# Mutating a nanobody against a bacterial Fe-S oxidoreductase

Target, a bacterial Fe-S oxidoreductase: MTKTIDPHRIDGIAITAANKCSFCKGSTCCAYFTHQIDGPRSMEDFDLLLWQISHLNTQVYKDSDGWFLLVNNRCLHVLPGGRCGIYETRPQVCRDHSNGDCEFEGPCGADDFELFFPSYESLLQYCRKRFKNWERRFKKPETKKAARAGA

Starting nanobody, numbered sequentially along the chain: QVQLQESGGGLVQAGDSLRLSCTTSGSTIGINLMGWFRQAPGEEREFGASINTDGSTKYADSVKGRFTISRDNAKNTVYLQMNSLKAEDTAVYYCAASQNFFGSSPKFYAYWGQGTQVTVSS

A model of the two together, with the target as the first chain:
Amino acid sequence: MTKTIDPHRIDGIAITAANKCSFCKGSTCCAYFTHQIDGPRSMEDFDLLLWQISHLNTQVYKDSDGWFLLVNNRCLHVLPGGRCGIYETRPQVCRDHSNGDCEFEGPCGADDFELFFPSYESLLQYCRKRFKNWERRFKKPETKKAARAGA
Amino acid sequence: QVQLQESGGGLVQAGDSLRLSCTTSGSTIGINLMGWFRQAPGEEREFGASINTDGSTKYADSVKGRFTISRDNAKNTVYLQMNSLKAEDTAVYYCAASQNFFGSSPKFYAYWGQGTQVTVSS
């Protein structure tokens, strides 16, 4: 439990002049956004998630806070060279995402990912391992009518 | 789906240059980032360079100034020009592709080639 609130401290991690240059190299956090979703549990939930990850620029991850869509999409306001065109009036999440939150190697928070699905195939392989009946979730390829009664 | 094939590896002497090619086949829709990684025996895969669809590039410090990544969209090919090669550059070089717009960690790259060996003798 943190004992003090400091504008340069997020979740107990101190952001200092000494470490902020190691974390941020410009506008990498402006190349995606995330959206928390309900945690999938059933085969039906995961089938829907496969549909979502079928769309361009869409990835999925899970961390200690839950399950998220990660959408790779450049921020409308990023200028050539990586500067923010609305810096002085940028949304609060961007202001909170200042020097200490940028990651050198990838999206912010990626070191805490418990599960990460960079592609449809990666999620599909996970589903196949997680559910013994995964391949039986589909409707049969042929449409059947009920057999004639009294057969 | 998308498949990646590296070529251009071989045996060279320190100080030499070599150009690697990575040709994509299949659909490149949704591929926003191409990268080169390398792996020496007994080591983990190491980021070398990446190129975004907007043309921006990023390099590991160990290769900056010596390696140049480039792209020929008409040929669906990404190149790694390696100059002033050192014995430490000996590795299997892998081409990789990602839906992310940036990233140097292998975990963000969903698609990988089989690799091409580069050996730099002293």

All structures and binding effects here were computed rather than measured.

## Design 1: F101Y and F108M

In the binder's CDR3, Phe101 lay against target Ala31, Asn72 and Asn73, and Phe108 against target Pro107, Ala110 and Phe116. Together, F101Y and F108M were predicted to be a neutral change, and the starting design remained the current lead. Tyr101 traded Asn73 for Arg74, while Met108 lost Pro107. Both positions seemed to tolerate other bulky side chains, though opposing effects could have cancelled.

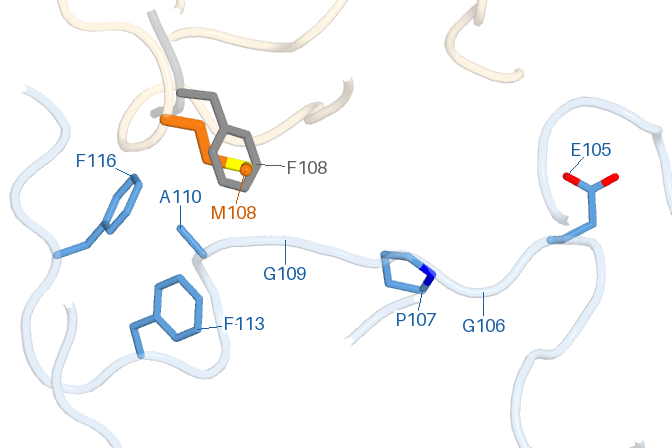
F108M near target Pro107, Ala110 and Phe116, with the old side chain gray, the new one orange and target residues blue. The close-ups each come from a single predicted structure, whose polar contacts are dashed; the discussion ignores those that don't recur across predictions.

## Design 2: Q99N and Y111L

Binder Gln99, in CDR3, hydrogen-bonded to the backbone of target Asn57 and Pro118, while binder Tyr111 only grazed target Ser119. The mutations rendered the binder less potent in the prediction and were dropped. No reliable binding mode emerged. Asparagine is one methylene shorter and may have fallen short of those backbone groups, although Y111L could also have contributed.

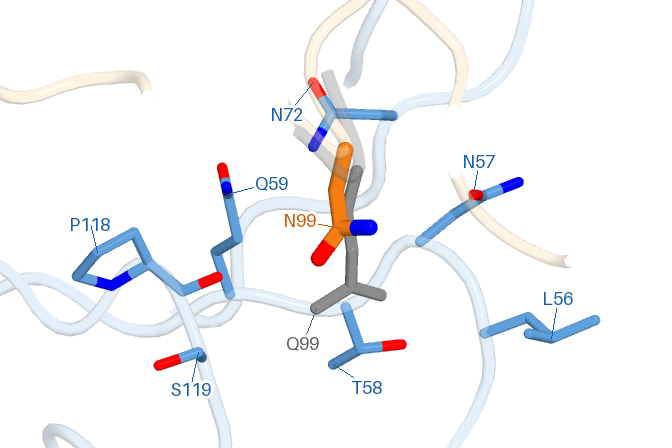
Q99N with target Asn57, Gln59 and Pro118.

## Design 3: N100Y and G103Q

Binder Asn100 hydrogen-bonded to target Gln59 and Asn72; farther along CDR3, Gly103 brushed target Glu105 and Gly106. With both mutations in place, the binder was predicted to underperform the current lead badly. It could not be placed with confidence. Either replacing a compact amide with a ring or crowding the glycine position could have been responsible.

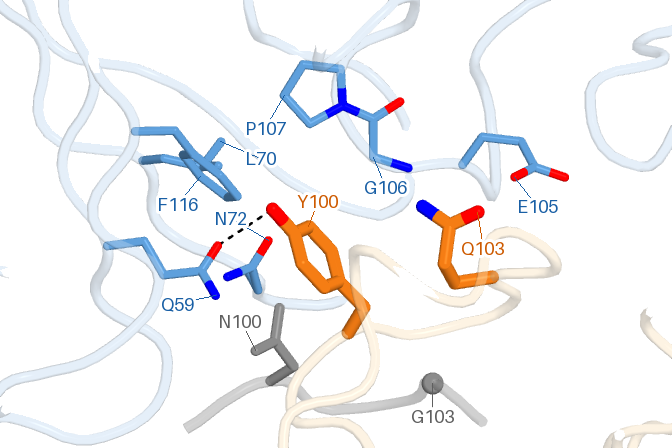
N100Y and G103Q with target Gln59, Asn72, Glu105 and Gly106.

## Design 4: K58G

Lys58, in the binder's CDR2, hydrogen-bonded to the backbone of target Phe104. K58G was predicted to give a better binder, which became the current lead. Gly58 made no persistent contact; elsewhere, binder Phe108 gained target Phe113, and binder Lys107 lost its bond to the backbone of target Ala110. These contacts did not clearly explain the gain, but pinning down a flexible lysine may have cost more than its hydrogen bond returned.

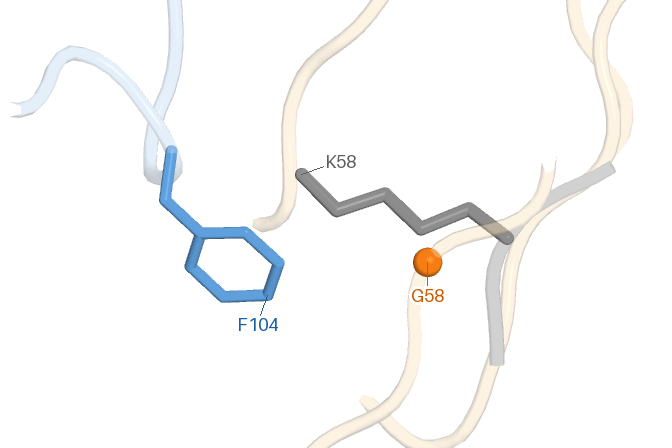
K58G beside target Phe104.

## Design 5: Q99F

Binder Gln99 still bridged the backbone of target Asn57 and Pro118. Q99F made the binder far less potent in the prediction and was discarded. The complex had no dependable arrangement. Phenylalanine cannot replace the amide's hydrogen bonds, so this result, alongside the shorter asparagine, suggested a need for both polarity and reach.

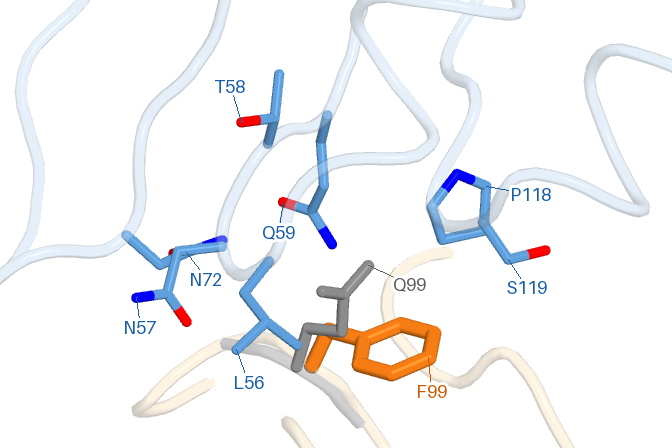
Q99F with target Asn57, Gln59 and Pro118.

## Design 6: G58L and F102L

Binder Gly58 had no lasting partner, whereas Phe102 in CDR3 nestled among target Thr28, Ala31, Tyr32, Glu103, Gly106 and Pro107. With the two leucines in place, the binder was expected to fall far below the current lead. No convincing complex formed. Leucine probably covered that broad patch less well than a flat ring, but added bulk at 58 was another possible cause.

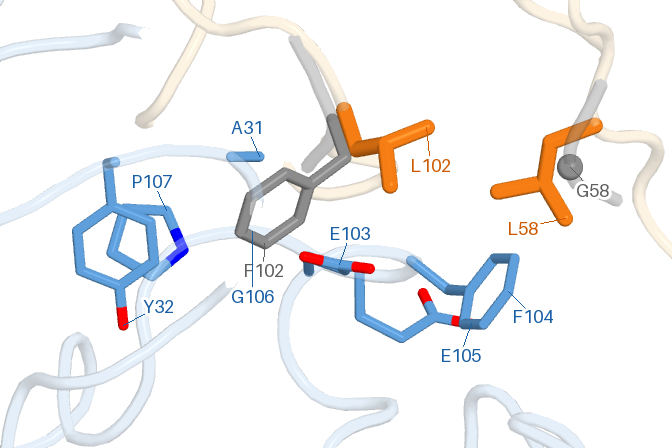
F102L and G58L with target Ala31, Tyr32, Phe104 and Pro107.

## Design 7: N32T

Asn32, in the binder's CDR1, hydrogen-bonded to target Asn57. N32T was predicted to be roughly neutral and was not carried forward. The shorter Thr32 found no stable partner, suggesting that this design could spare the bond.

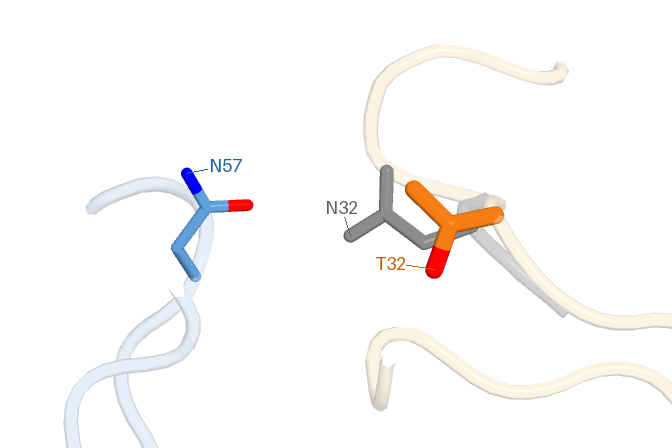
N32T beside target Asn57.

## Design 8: S104T

Binder Ser104, in CDR3, rested against target Phe104 and made a backbone-to-backbone hydrogen bond with target Glu105. S104T lowered the predicted potency and was set aside. Thr104 kept the bond but lost Phe104, although binder Lys107 regained its bond to target Ala110. The branched side chain probably fitted poorly where the two backbones ran close together.

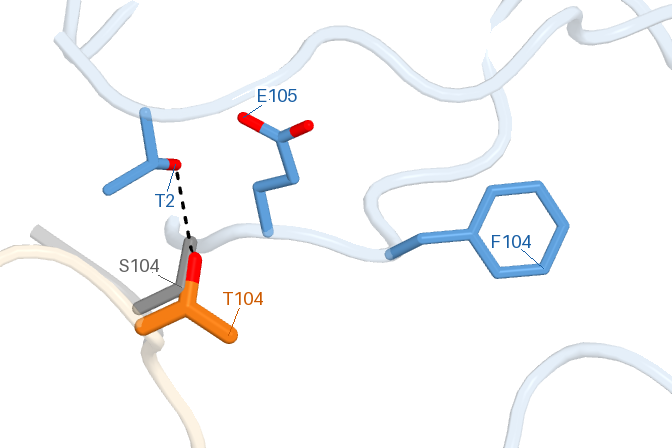
S104T with target Phe104 and Glu105.

## Design 9: I29D and F101W

Binder Ile29, in CDR1, touched target Leu56, and binder Phe101 now lay against target Ala31, Asn72, Asn73 and Arg74. With I29D and F101W in place, the binder was predicted to outperform the current lead and replaced it.

Asp29 still touched Leu56. Trp101 lost Asn73 but added a hydrogen bond to the Asn72 backbone. Binder Lys107 also re-engaged target Ala110, while binder Phe108 lost target Phe113. An indole offers both a broad face and an NH donor, a plausible source of the gain, but neither mutation was tested alone.

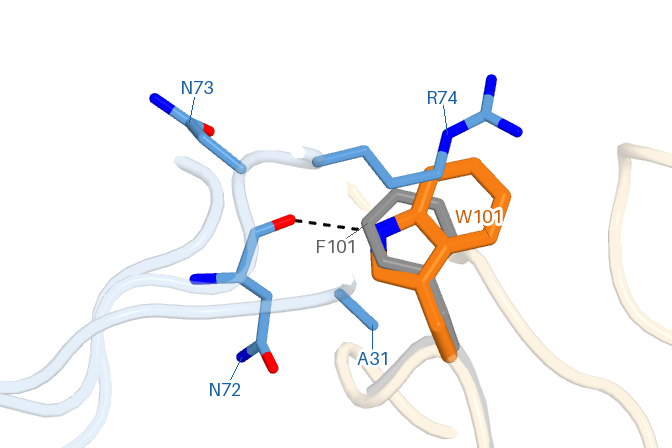
F101W with target Ala31, Asn72, Asn73 and Arg74.

## Design 10: W101S and F102Q

Binder Trp101 covered target Ala31, Asn72 and Arg74, and its neighbour Phe102 now met target Gly26, Thr28, Ala31 and Phe104. The pair was predicted to give a far worse binder and was dropped. Its position on the target was uncertain. Exchanging adjacent rings for smaller polar groups probably removed much of the buried surface.

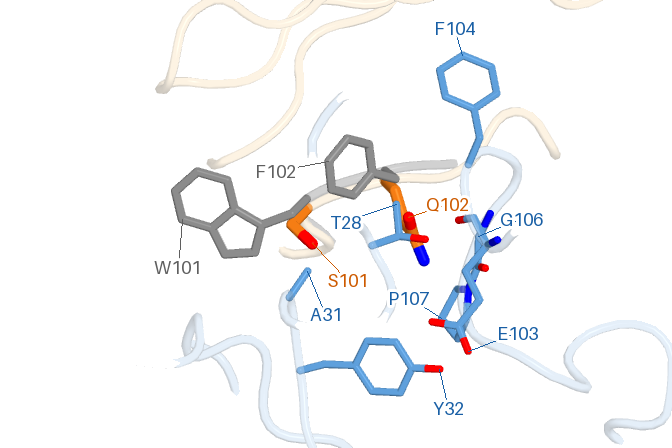
F102Q and W101S, laid onto the earlier design's pose, with target Thr28, Ala31 and Phe104.

## Design 11: G58L and G103D

Binder Gly58 now skimmed target Phe104, and binder Gly103 lightly touched target Phe104, Glu105 and Gly106. The mutations rendered the binder much less potent in the prediction and were not kept. No trustworthy structure resulted. Aspartate may have crowded the target loop or repelled Glu105, but Leu58, present in both this design and design 6, remained a suspect too.

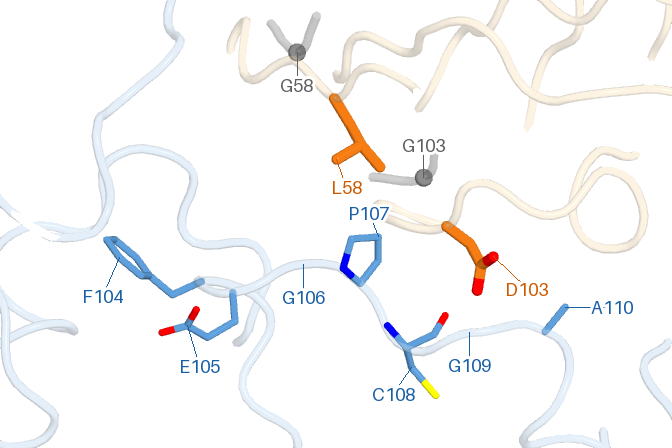
G103D and G58L with target Phe104, Glu105 and Gly106.

## Design 12: G103S

This design changed only binder Gly103, which lay alongside target Phe104, Glu105 and Gly106. With G103S in place, the binder was predicted to underperform the current lead. Ser103 still brushed Glu105 and Gly106 but lost Phe104, and binder Phe108 shifted from target Gly106 to Phe113. Since every design replacing Gly103 scored lower, the loop probably needed glycine's small size or backbone freedom.

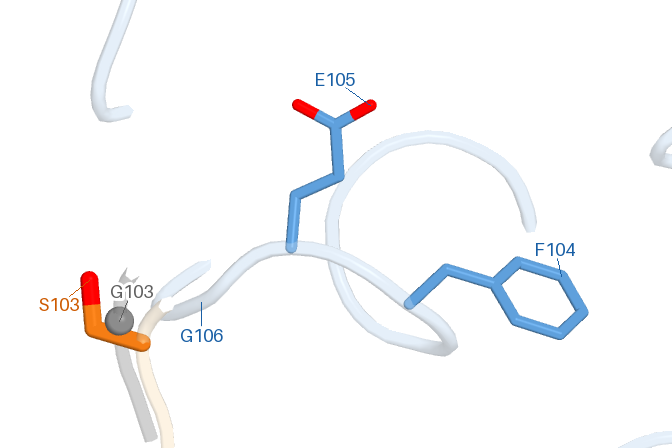
G103S with target Phe104, Glu105 and Gly106.

## Design 13: N32T

Binder Asn32 still hydrogen-bonded to target Asn57, now in a design carrying Asp29 and Trp101. Here N32T was predicted to give a far worse binder and was discarded. Thr32 again lost the bond, while binder Phe102 picked up target Tyr32, Gly106 and Pro107. The contacts did not explain the contrast with design 7; the bond may have mattered more after the intervening mutations.

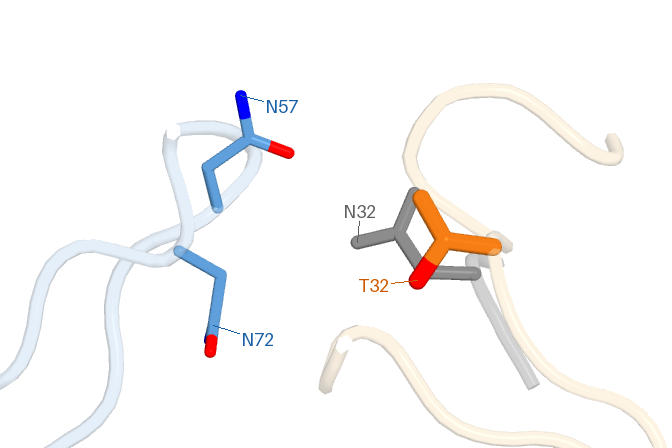
N32T with target Asn57 and Asn72.

## Design 14: S105L and F108L

In CDR3, binder Ser105 made only glancing contact with target Glu105, while binder Phe108 lay over target Gly106, Pro107, Ala110 and Phe116. The mutations raised the predicted potency, and this design became the current lead.

Leu105 settled against target Glu105, Ala110 and Asp111 and formed a backbone-to-backbone hydrogen bond with Glu105. Leu108 retained Pro107 and Phe116. Binder Ser104 added a backbone bond to target Phe104, and binder Lys107 moved its side-chain contact from target Ala110 to Phe116. The leucines probably seated the loop more snugly, although their contributions could not be separated.

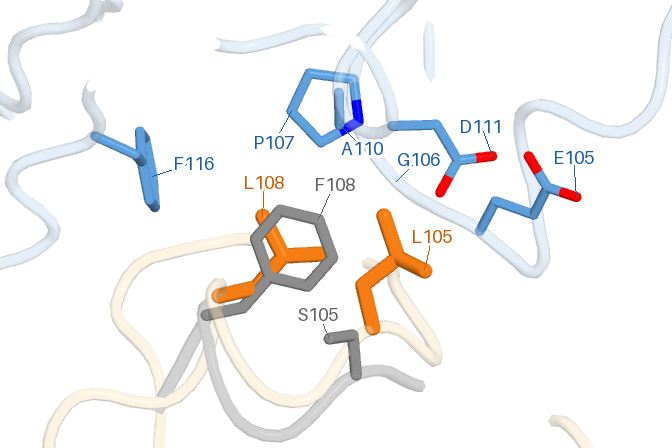
F108L and S105L with target Glu105, Pro107, Ala110, Asp111 and Phe116.

## Design 15: D54P and F102Y

Binder Asp54, in CDR2, formed a salt bridge with target Arg74, and binder Phe102 sat against target Ser27, Thr28 and Ala31. With both mutations in place, the binder was expected to underperform the current lead. Pro54 merely grazed Arg74, Tyr102 lost Ser27, and binder Leu105 let go of target Glu105. Losing the charge pair was a likely cost, though the added hydroxyl may also have displaced CDR3.

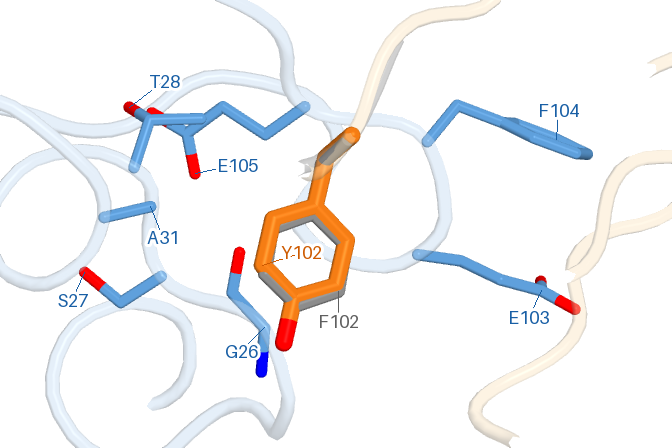
F102Y with target Ser27, Thr28 and Ala31.

## What the target wants from a binder

Design 14 was best overall, carrying I29D, K58G, F101W, S105L and F108L. It was predicted to bind far better than the starting design, with moderate confidence in the modelled interface.

Final sequence: QVQLQESGGGLVQAGDSLRLSCTTSGSTDGINLMGWFRQAPGEEREFGASINTDGSTGYADSVKGRFTISRDNAKNTVYLQMNSLKAEDTAVYYCAASQNWFGSLPKLYAYWGQGTQVTVSS

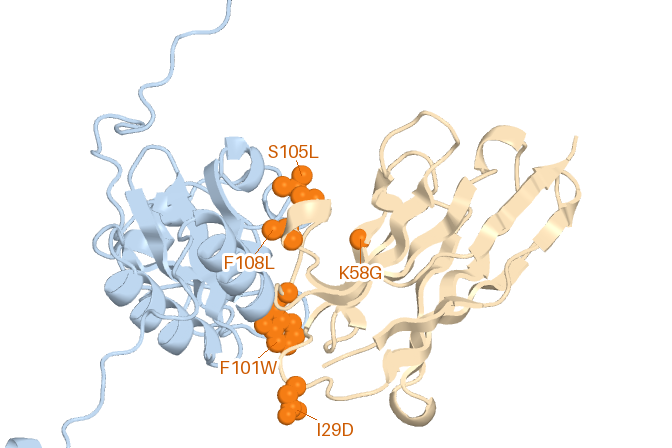
The final complex, with the target pale blue, the binder pale orange and side chains that differ from the start as orange spheres.

CDR3 carried most of the interface. The predictions favored binder amides at Gln99, reaching the backbone of target Asn57 and Pro118, and Asn100, pairing with target Gln59 and Asn72. Next came rings: Trp101 against target Asn72 and Arg74, and Phe102 against target Thr28 and Ala31. Small residues at Gly103 and Ser104 suited the close approach to the target's backbone, while Leu105 and Leu108 supplied nonpolar contact around target Ala110, Pro107 and Phe116.

Outside CDR3, the predictions favored glycine at 58 and retaining Asn32 for target Asn57 and Asp54 for target Arg74. They argued against replacing Gln99 or Gly103, branching at 104, and stripping the central rings. Preferences at 29, 54, 100, 101, 102, 105 and 108 were less certain, because those positions only ever changed in pairs.